# Tuning a helical minibinder against a DinB-like protein

The target was a bacterial DinB-like domain-containing protein, and the starting design was an 81-residue minibinder. All structures and binding changes described here came from computation, not from experimental observation.

Target: MTAGNEENPGEAQARRLENVAEQLKTLQPRPDVAPHMRADPGDNEWSAMQILGHMVEMIPYWMNHCHAMIAAGGGSHHFGRSLDAPERLVGVELGAAGNPDEILRVLNGELQAAATTIRRVSAADRDKKGVYSKGGEMTVAEVIEQLIVAHAEAHLAQVRATLRAYLYRS

Starting design: DEEEEEEMEELIKRFEDYLERFEDRLEKIFKRRRDDDDDDDDEEEYERVRRFIRKIFYRVLDKHLDKFRRRFRHHRHDDDD

The binder laid two helices across a mostly helical surface. From its first helix, Phe15, Tyr18, Phe22, Leu26, Ile29 and Phe30 spanned a strip running from the target's Pro86 and Glu87, past Val56, to Val106. From its second, Phe52, Ile53, Ile56, Phe57 and Val60 gathered around the target's Val90 and Leu94. Salt bridges bordered this hydrophobic core, reaching the target's Glu87, Glu102, Arg105 and Glu110.

Every mutation below was in the binder. Each variant was made from, and compared with, the working design, meaning the best one up to that point.

1. F30L/D42E/F57M/R59F changed Phe30, which rested on the target's Arg105 and Val106, and Asp42, which paired with Arg105, along with Phe57 on Val90 and Arg59, which grazed Glu93. The variant was predicted to be neutral and was set aside. Leu30 still reached Arg105 and Met57 still covered Val90, while Glu42 lost the salt bridge, suggesting that this ion pair was dispensable.

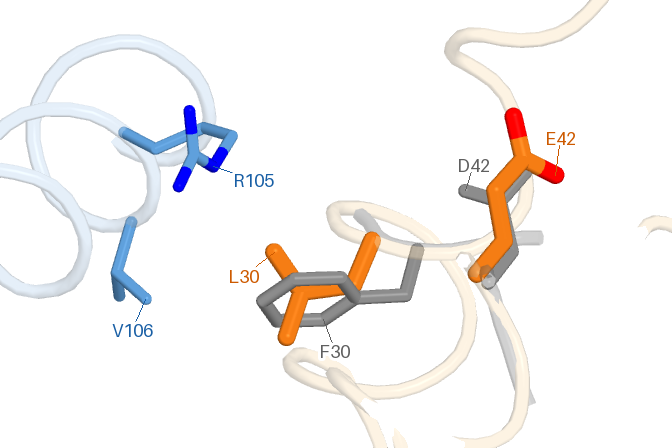
F30L and D42E near the target's Arg105 and Val106, with old side chains in gray, new ones in orange and target residues in blue. Here and below, any dashes link polar atoms that lie close in one sampled model; a bond that most other predictions lack is treated as absent in the text.

2. In F15M/I29K/F57D/K67R, the original Phe15 touched the target's Pro86, Glu87 and Val90, Ile29 touched Val106 and Gly109, Phe57 touched Val90, and Lys67 had no steady partner. The prediction was strongly deleterious, with no reliable binding position found. Placing charged lysine and aspartate at hydrophobic contacts was a plausible cause, since burying a charge strips away its water.

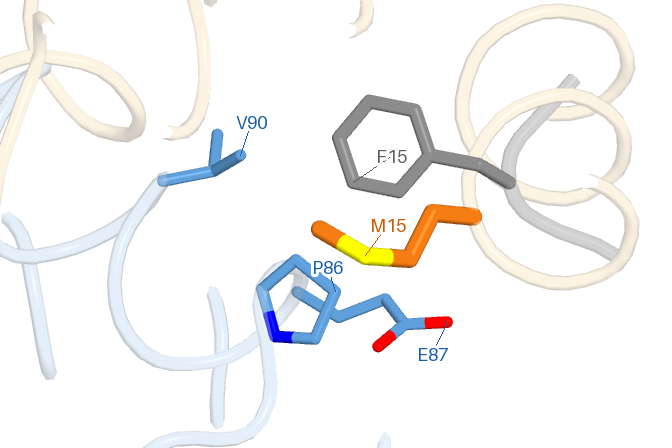
F15M by the target's Pro86, Glu87 and Val90, with the variant overlaid on the earlier design's pose.

3. F15Y/D42E/V49L/F57M revisited Phe15, Asp42 and Phe57, whose target partners included Pro86, Arg105 and Val90 respectively, and also replaced Val49, which lay against Glu102. It came out neutral in the prediction and was not kept. Tyr15 held Pro86 and Val90, Met57 held Val90, Leu49 made only faint contact, and Glu42 again lost the bridge. Preserving the hydrophobic cover was probably enough.

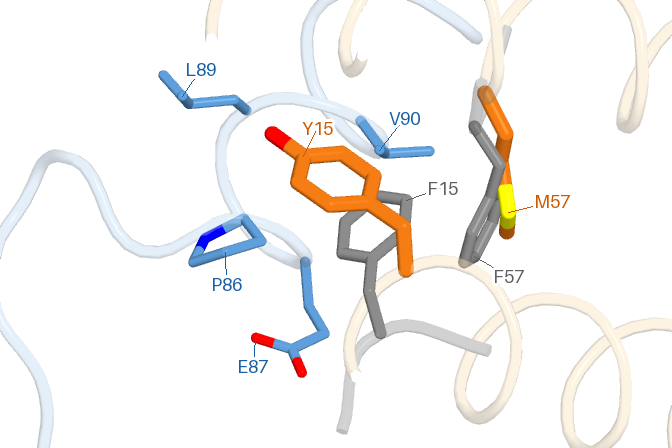
F15Y and F57M beside the target's Pro86, Glu87, Leu89 and Val90.

4. F22T/R25H/L26F altered the middle of the first helix. Phe22 sat on the target's Val56 and Leu94, Arg25 lay on Pro60 and paired with Glu110, and Leu26 met Val106. These mutations were predicted to be strongly deleterious. Thr22 made no lasting contact, and His25 touched Glu110 without a salt bridge. Phe26 reached both Val56 and Val106, but apparently could not make up for those losses.

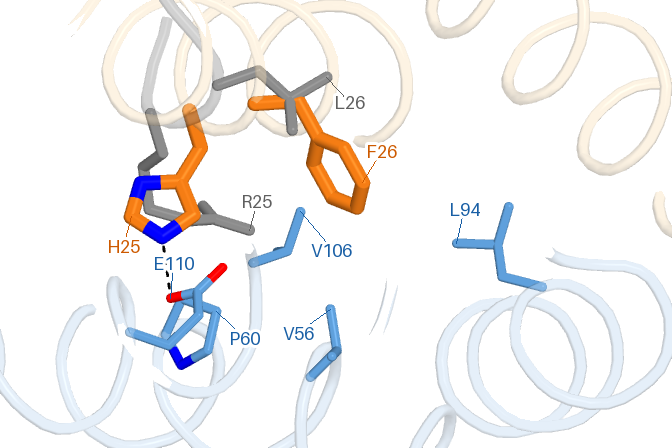
R25H and L26F with the target's Val56, Pro60, Leu94, Val106 and Glu110.

5. R14Y/F52T/I56L replaced Arg14, the partner of the target's Glu87, together with Phe52, on Leu94, Ala97 and Gly98, and Ile56, on Glu93 and Leu94. A strongly deleterious effect was predicted. Tyr14 traded the salt bridge for a hydrogen bond, Thr52 only brushed Leu94, and Leu56 shifted from Glu93 toward Ala97. Small, polar threonine may have left the hydrophobic patch poorly covered.

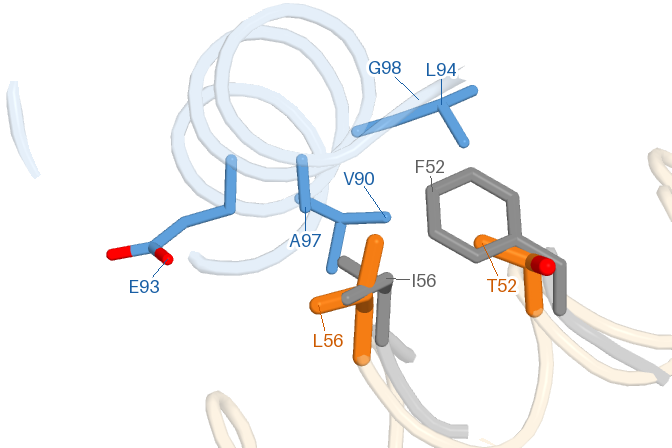
I56L and F52T near the target's Val90, Glu93, Leu94, Ala97 and Gly98.

6. Y18G/F22I/I29V changed Tyr18, which hydrogen-bonded to the target's Glu57 and lay against Tyr61 and Glu87, plus Phe22 on Val56 and Leu94, and Ile29 on Val106 and Gly109. The set was predicted to be strongly deleterious, and the binder could not be placed with confidence. All three side chains shrank, probably hollowing out the interface, and glycine also tends to destabilize helices.

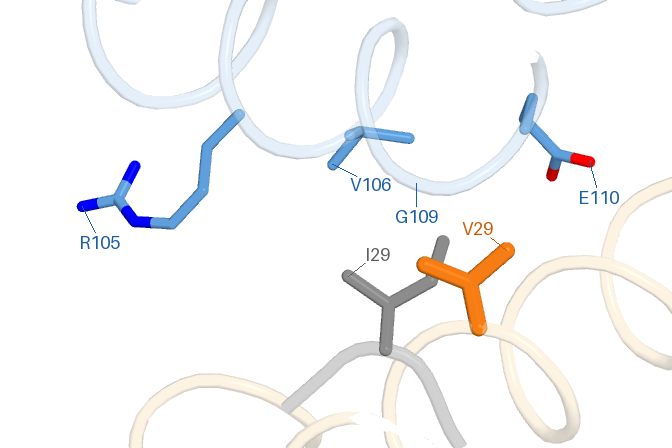
I29V alongside the target's Arg105, Val106, Gly109 and Glu110.

7. F22L/R48Y/F52V/F57W exchanged Phe22 and Phe52, both on the target's Leu94, as well as Phe57 on Val90 and Arg48, which paired with Glu102. The predicted effect was severely deleterious, and no dependable complex emerged. Two smaller side chains around Leu94, a bulky tryptophan and the loss of a positive charge could each have contributed.

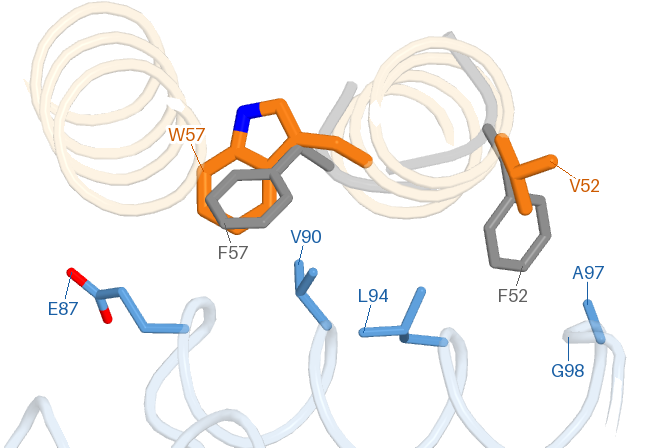
F52V and F57W with the target's Glu87, Val90, Leu94, Ala97 and Gly98.

8. L26M/R48K/I56L/K67E involved Leu26 on the target's Val106, Arg48 at Glu102, Ile56 on Glu93 and Leu94, and the unpartnered Lys67. This combination was predicted to be strongly deleterious, again without a trustworthy pose. That left no contacts to explain the result. Three of the swaps were chemically conservative, so exact shape may have mattered, though the charge reversal could not be excluded.

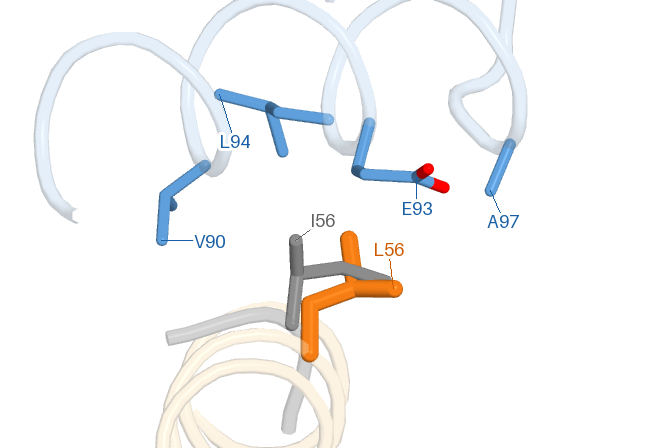
I56L near the target's Val90, Glu93, Leu94 and Ala97.

9. F30Y/R33Q/F57V changed Phe30, on the target's Arg105 and Val106, Arg33, which had no steady contact, and Phe57, on Val90. It was predicted to be beneficial and became the working design. Tyr30 stayed on Arg105, Gln33 hydrogen-bonded to it, and Val57 only skimmed Val90. Offering the target's arginine an uncharged partner in place of another positive charge may have helped, though no mutation was tested alone. The binder's Tyr18 meanwhile lost its side-chain hydrogen bond to Glu57.

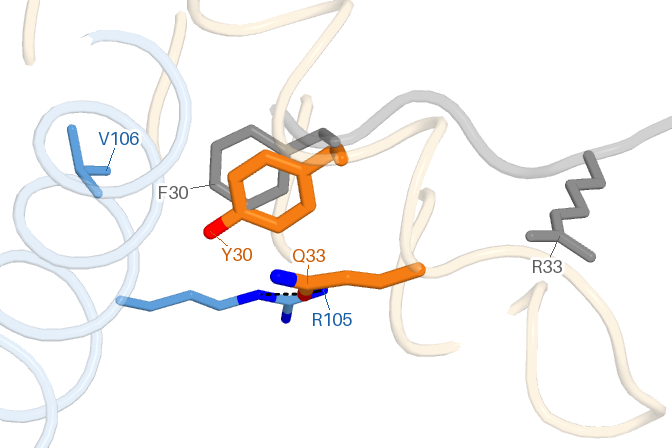
F30Y and R33Q beside the target's Arg105 and Val106.

10. R32E/E45S/F52L replaced Arg32, which brushed the target's Gly109 and Ala113, Glu45, which paired with Arg105 but sat near the like-charged Glu102, and Phe52, on Leu94, Ala97 and Gly98. The prediction was neutral, so the working design stood. Glu32 lost contact, Ser45 hydrogen-bonded to Glu102, and Leu52 kept Leu94 and Ala97. Relief from repulsion may have offset the lost salt bridge.

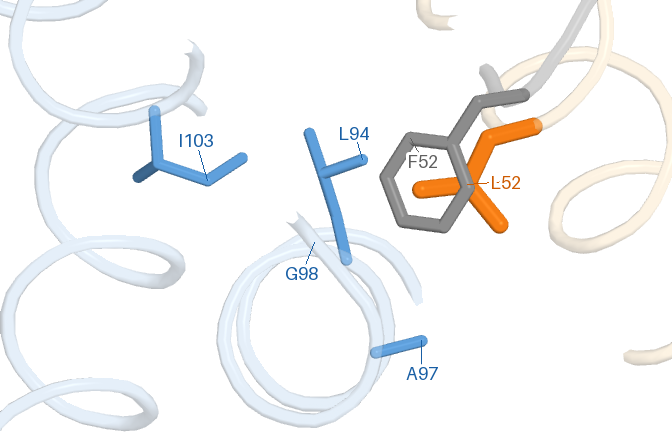
F52L with the target's Leu94, Ala97, Gly98 and Ile103.

11. Y18F/E45S/I56V altered Tyr18, now resting on the target's Glu87 and Val90, Glu45, between Glu102 and Arg105, and Ile56, on Glu93 and Leu94. Predicted to be neutral, it was not carried forward. Phe18 kept both contacts and added Glu57, Ser45 made only light contact, and Val56 retained both of isoleucine's partners. Valine shares isoleucine's branching next to the backbone, which may have preserved the fit.

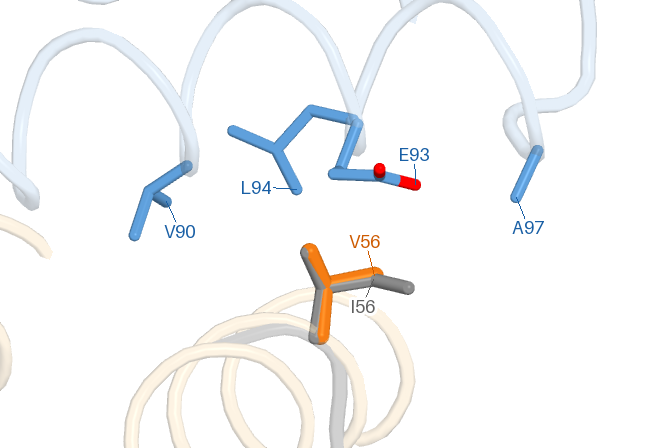
I56V by the target's Val90, Glu93, Leu94 and Ala97.

12. F15M/Y18F/F52L/H64T changed Phe15 and His64, both on the target's Pro86, Tyr18 on Glu87 and Val90, and Phe52 on Leu94, Ala97 and Gly98. Together they were predicted to be beneficial, and all four entered the working design. Met15 added Glu87, Phe18 added Glu57, Leu52 kept Leu94 and Ala97, and Thr64 only grazed Pro86. The binder's Ile56 and Val57 also settled onto Val90, and its Val60 onto Pro86, so slimmer side chains may have allowed closer seating. Y18F and F52L had each appeared in a neutral variant, and no single mutation could be credited.

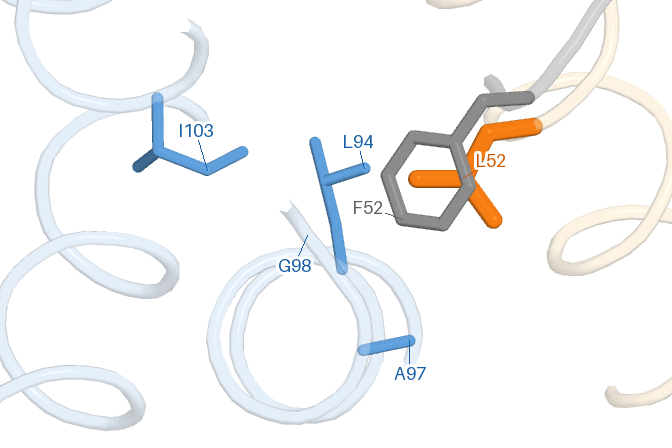
F52L against the target's Leu94, Ala97, Gly98 and Ile103.

13. R25E/E45V/R59S/V60L replaced Arg25, Glu45 and Arg59, salt-bridged to the target's Glu110, Arg105 and Glu93 respectively, and Val60, on Pro86, Leu89 and Val90. The variant was predicted to be deleterious. All three bridges disappeared, although Val45 still lay against Glu102 and Arg105, and Leu60 made only slight contact. Several core contacts also slipped. A negative Glu25 near Glu110 probably added repulsion.

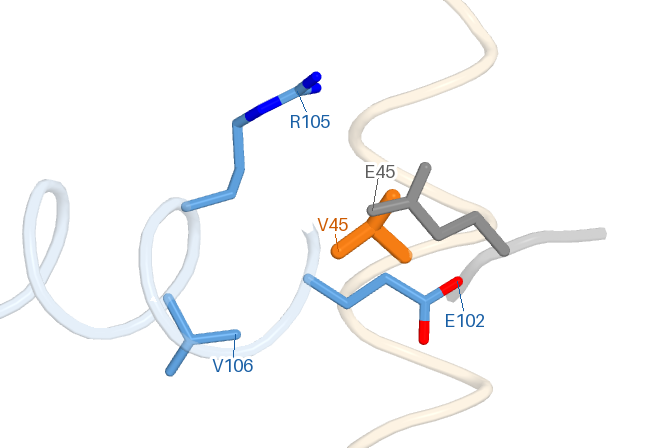
E45V near the target's Glu102, Arg105 and Val106.

14. Y30H/D42E/I53L changed Tyr30 and Asp42, both engaged with the target's Arg105, and Ile53, on Leu94. A neutral effect was predicted, and the working design was retained. His30 and Glu42 had no steady contacts, and Leu53 lightly touched Val90 and Leu94. The binder's Gln33 switched to the backbone of Arg105 while its Glu45 leaned on that residue, perhaps compensating.

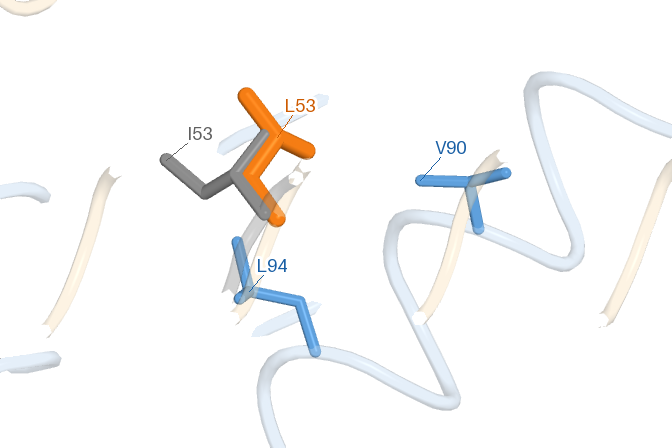
I53L next to the target's Val90 and Leu94.

15. E10Q/Y58Q/F68I replaced Glu10, Tyr58 and Phe68, none of which had a steady contact with the target. These mutations were predicted to be neutral and were dropped. The new side chains found no partners either, as would be expected of positions outside the interface.

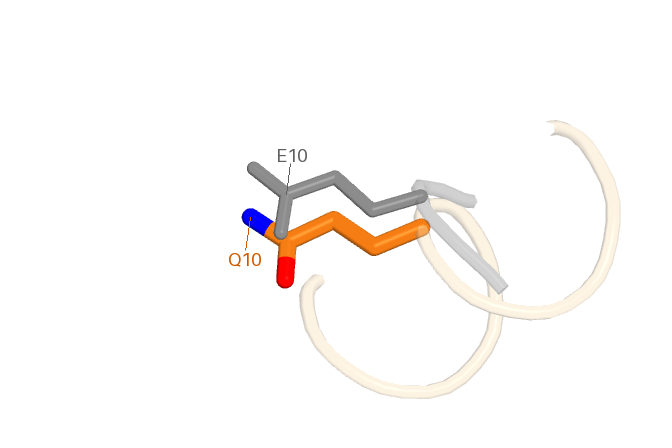
E10Q, with no target residue close enough to be drawn.

16. R25Y/R48N/I56F exchanged Arg25 and Arg48, paired with the target's Glu110 and Glu102, and Ile56, on Val90, Glu93 and Leu94. The outcome was predicted to be strongly deleterious. Tyr25 kept its packing and Asn48 hydrogen-bonded to Glu102, but both salt bridges were gone. Phe56 touched Glu93 and Ala97 while losing Val90 and Leu94, suggesting that the ring fitted poorly there.

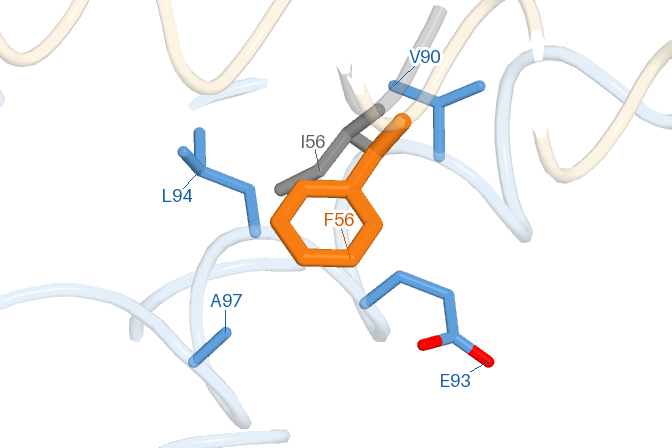
I56F with the target's Val90, Glu93, Leu94 and Ala97.

The best design overall was variant 12, carrying F15M/Y18F/F30Y/R33Q/F52L/F57V/H64T. It was predicted to bind better than the start, with a confidently modelled interface.

Final design: DEEEEEEMEELIKRMEDFLERFEDRLEKIYKRQRDDDDDDDDEEEYERVRRLIRKIVYRVLDKTLDKFRRRFRHHRHDDDD

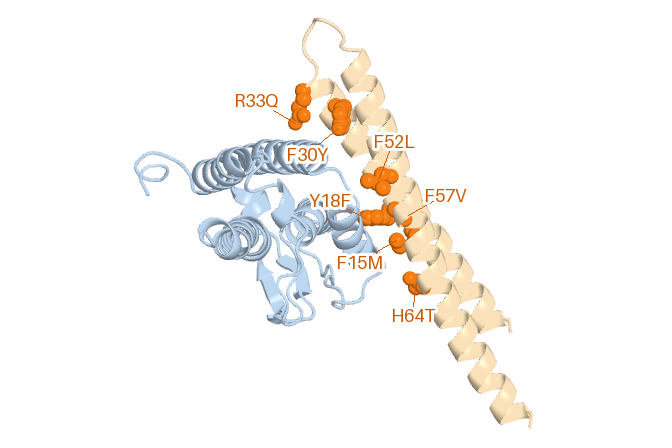
The final complex, with the target in pale blue, the binder in pale orange and side chains that differ from the start as orange spheres.

Because mutations always came in groups, the preferences of individual positions remain inferences. The predictions favored a well-fitted hydrophobic core over the target's Val56, Val90, Leu94 and Val106. On the binder, that meant keeping Phe22, Leu26 and Ile29, with an aromatic ring at 18, leucine or phenylalanine at 52, and isoleucine or valine at 56. Position 15 accepted methionine or an aromatic ring, and 57 accepted valine, methionine or phenylalanine.

Around the core, the predictions favored arginines at binder positions 14, 25 and 48, facing the target's Glu87, Glu110 and Glu102, and an uncharged polar group such as Gln33 near Arg105. The salt bridges from the binder's Asp42 and Glu45 appeared optional. The changes to avoid were those seen in variants predicted to be deleterious: replacing those arginines, putting charges on hydrophobic contacts, shrinking 18 or 22, using threonine or valine at 52, and placing leucine or phenylalanine at 56.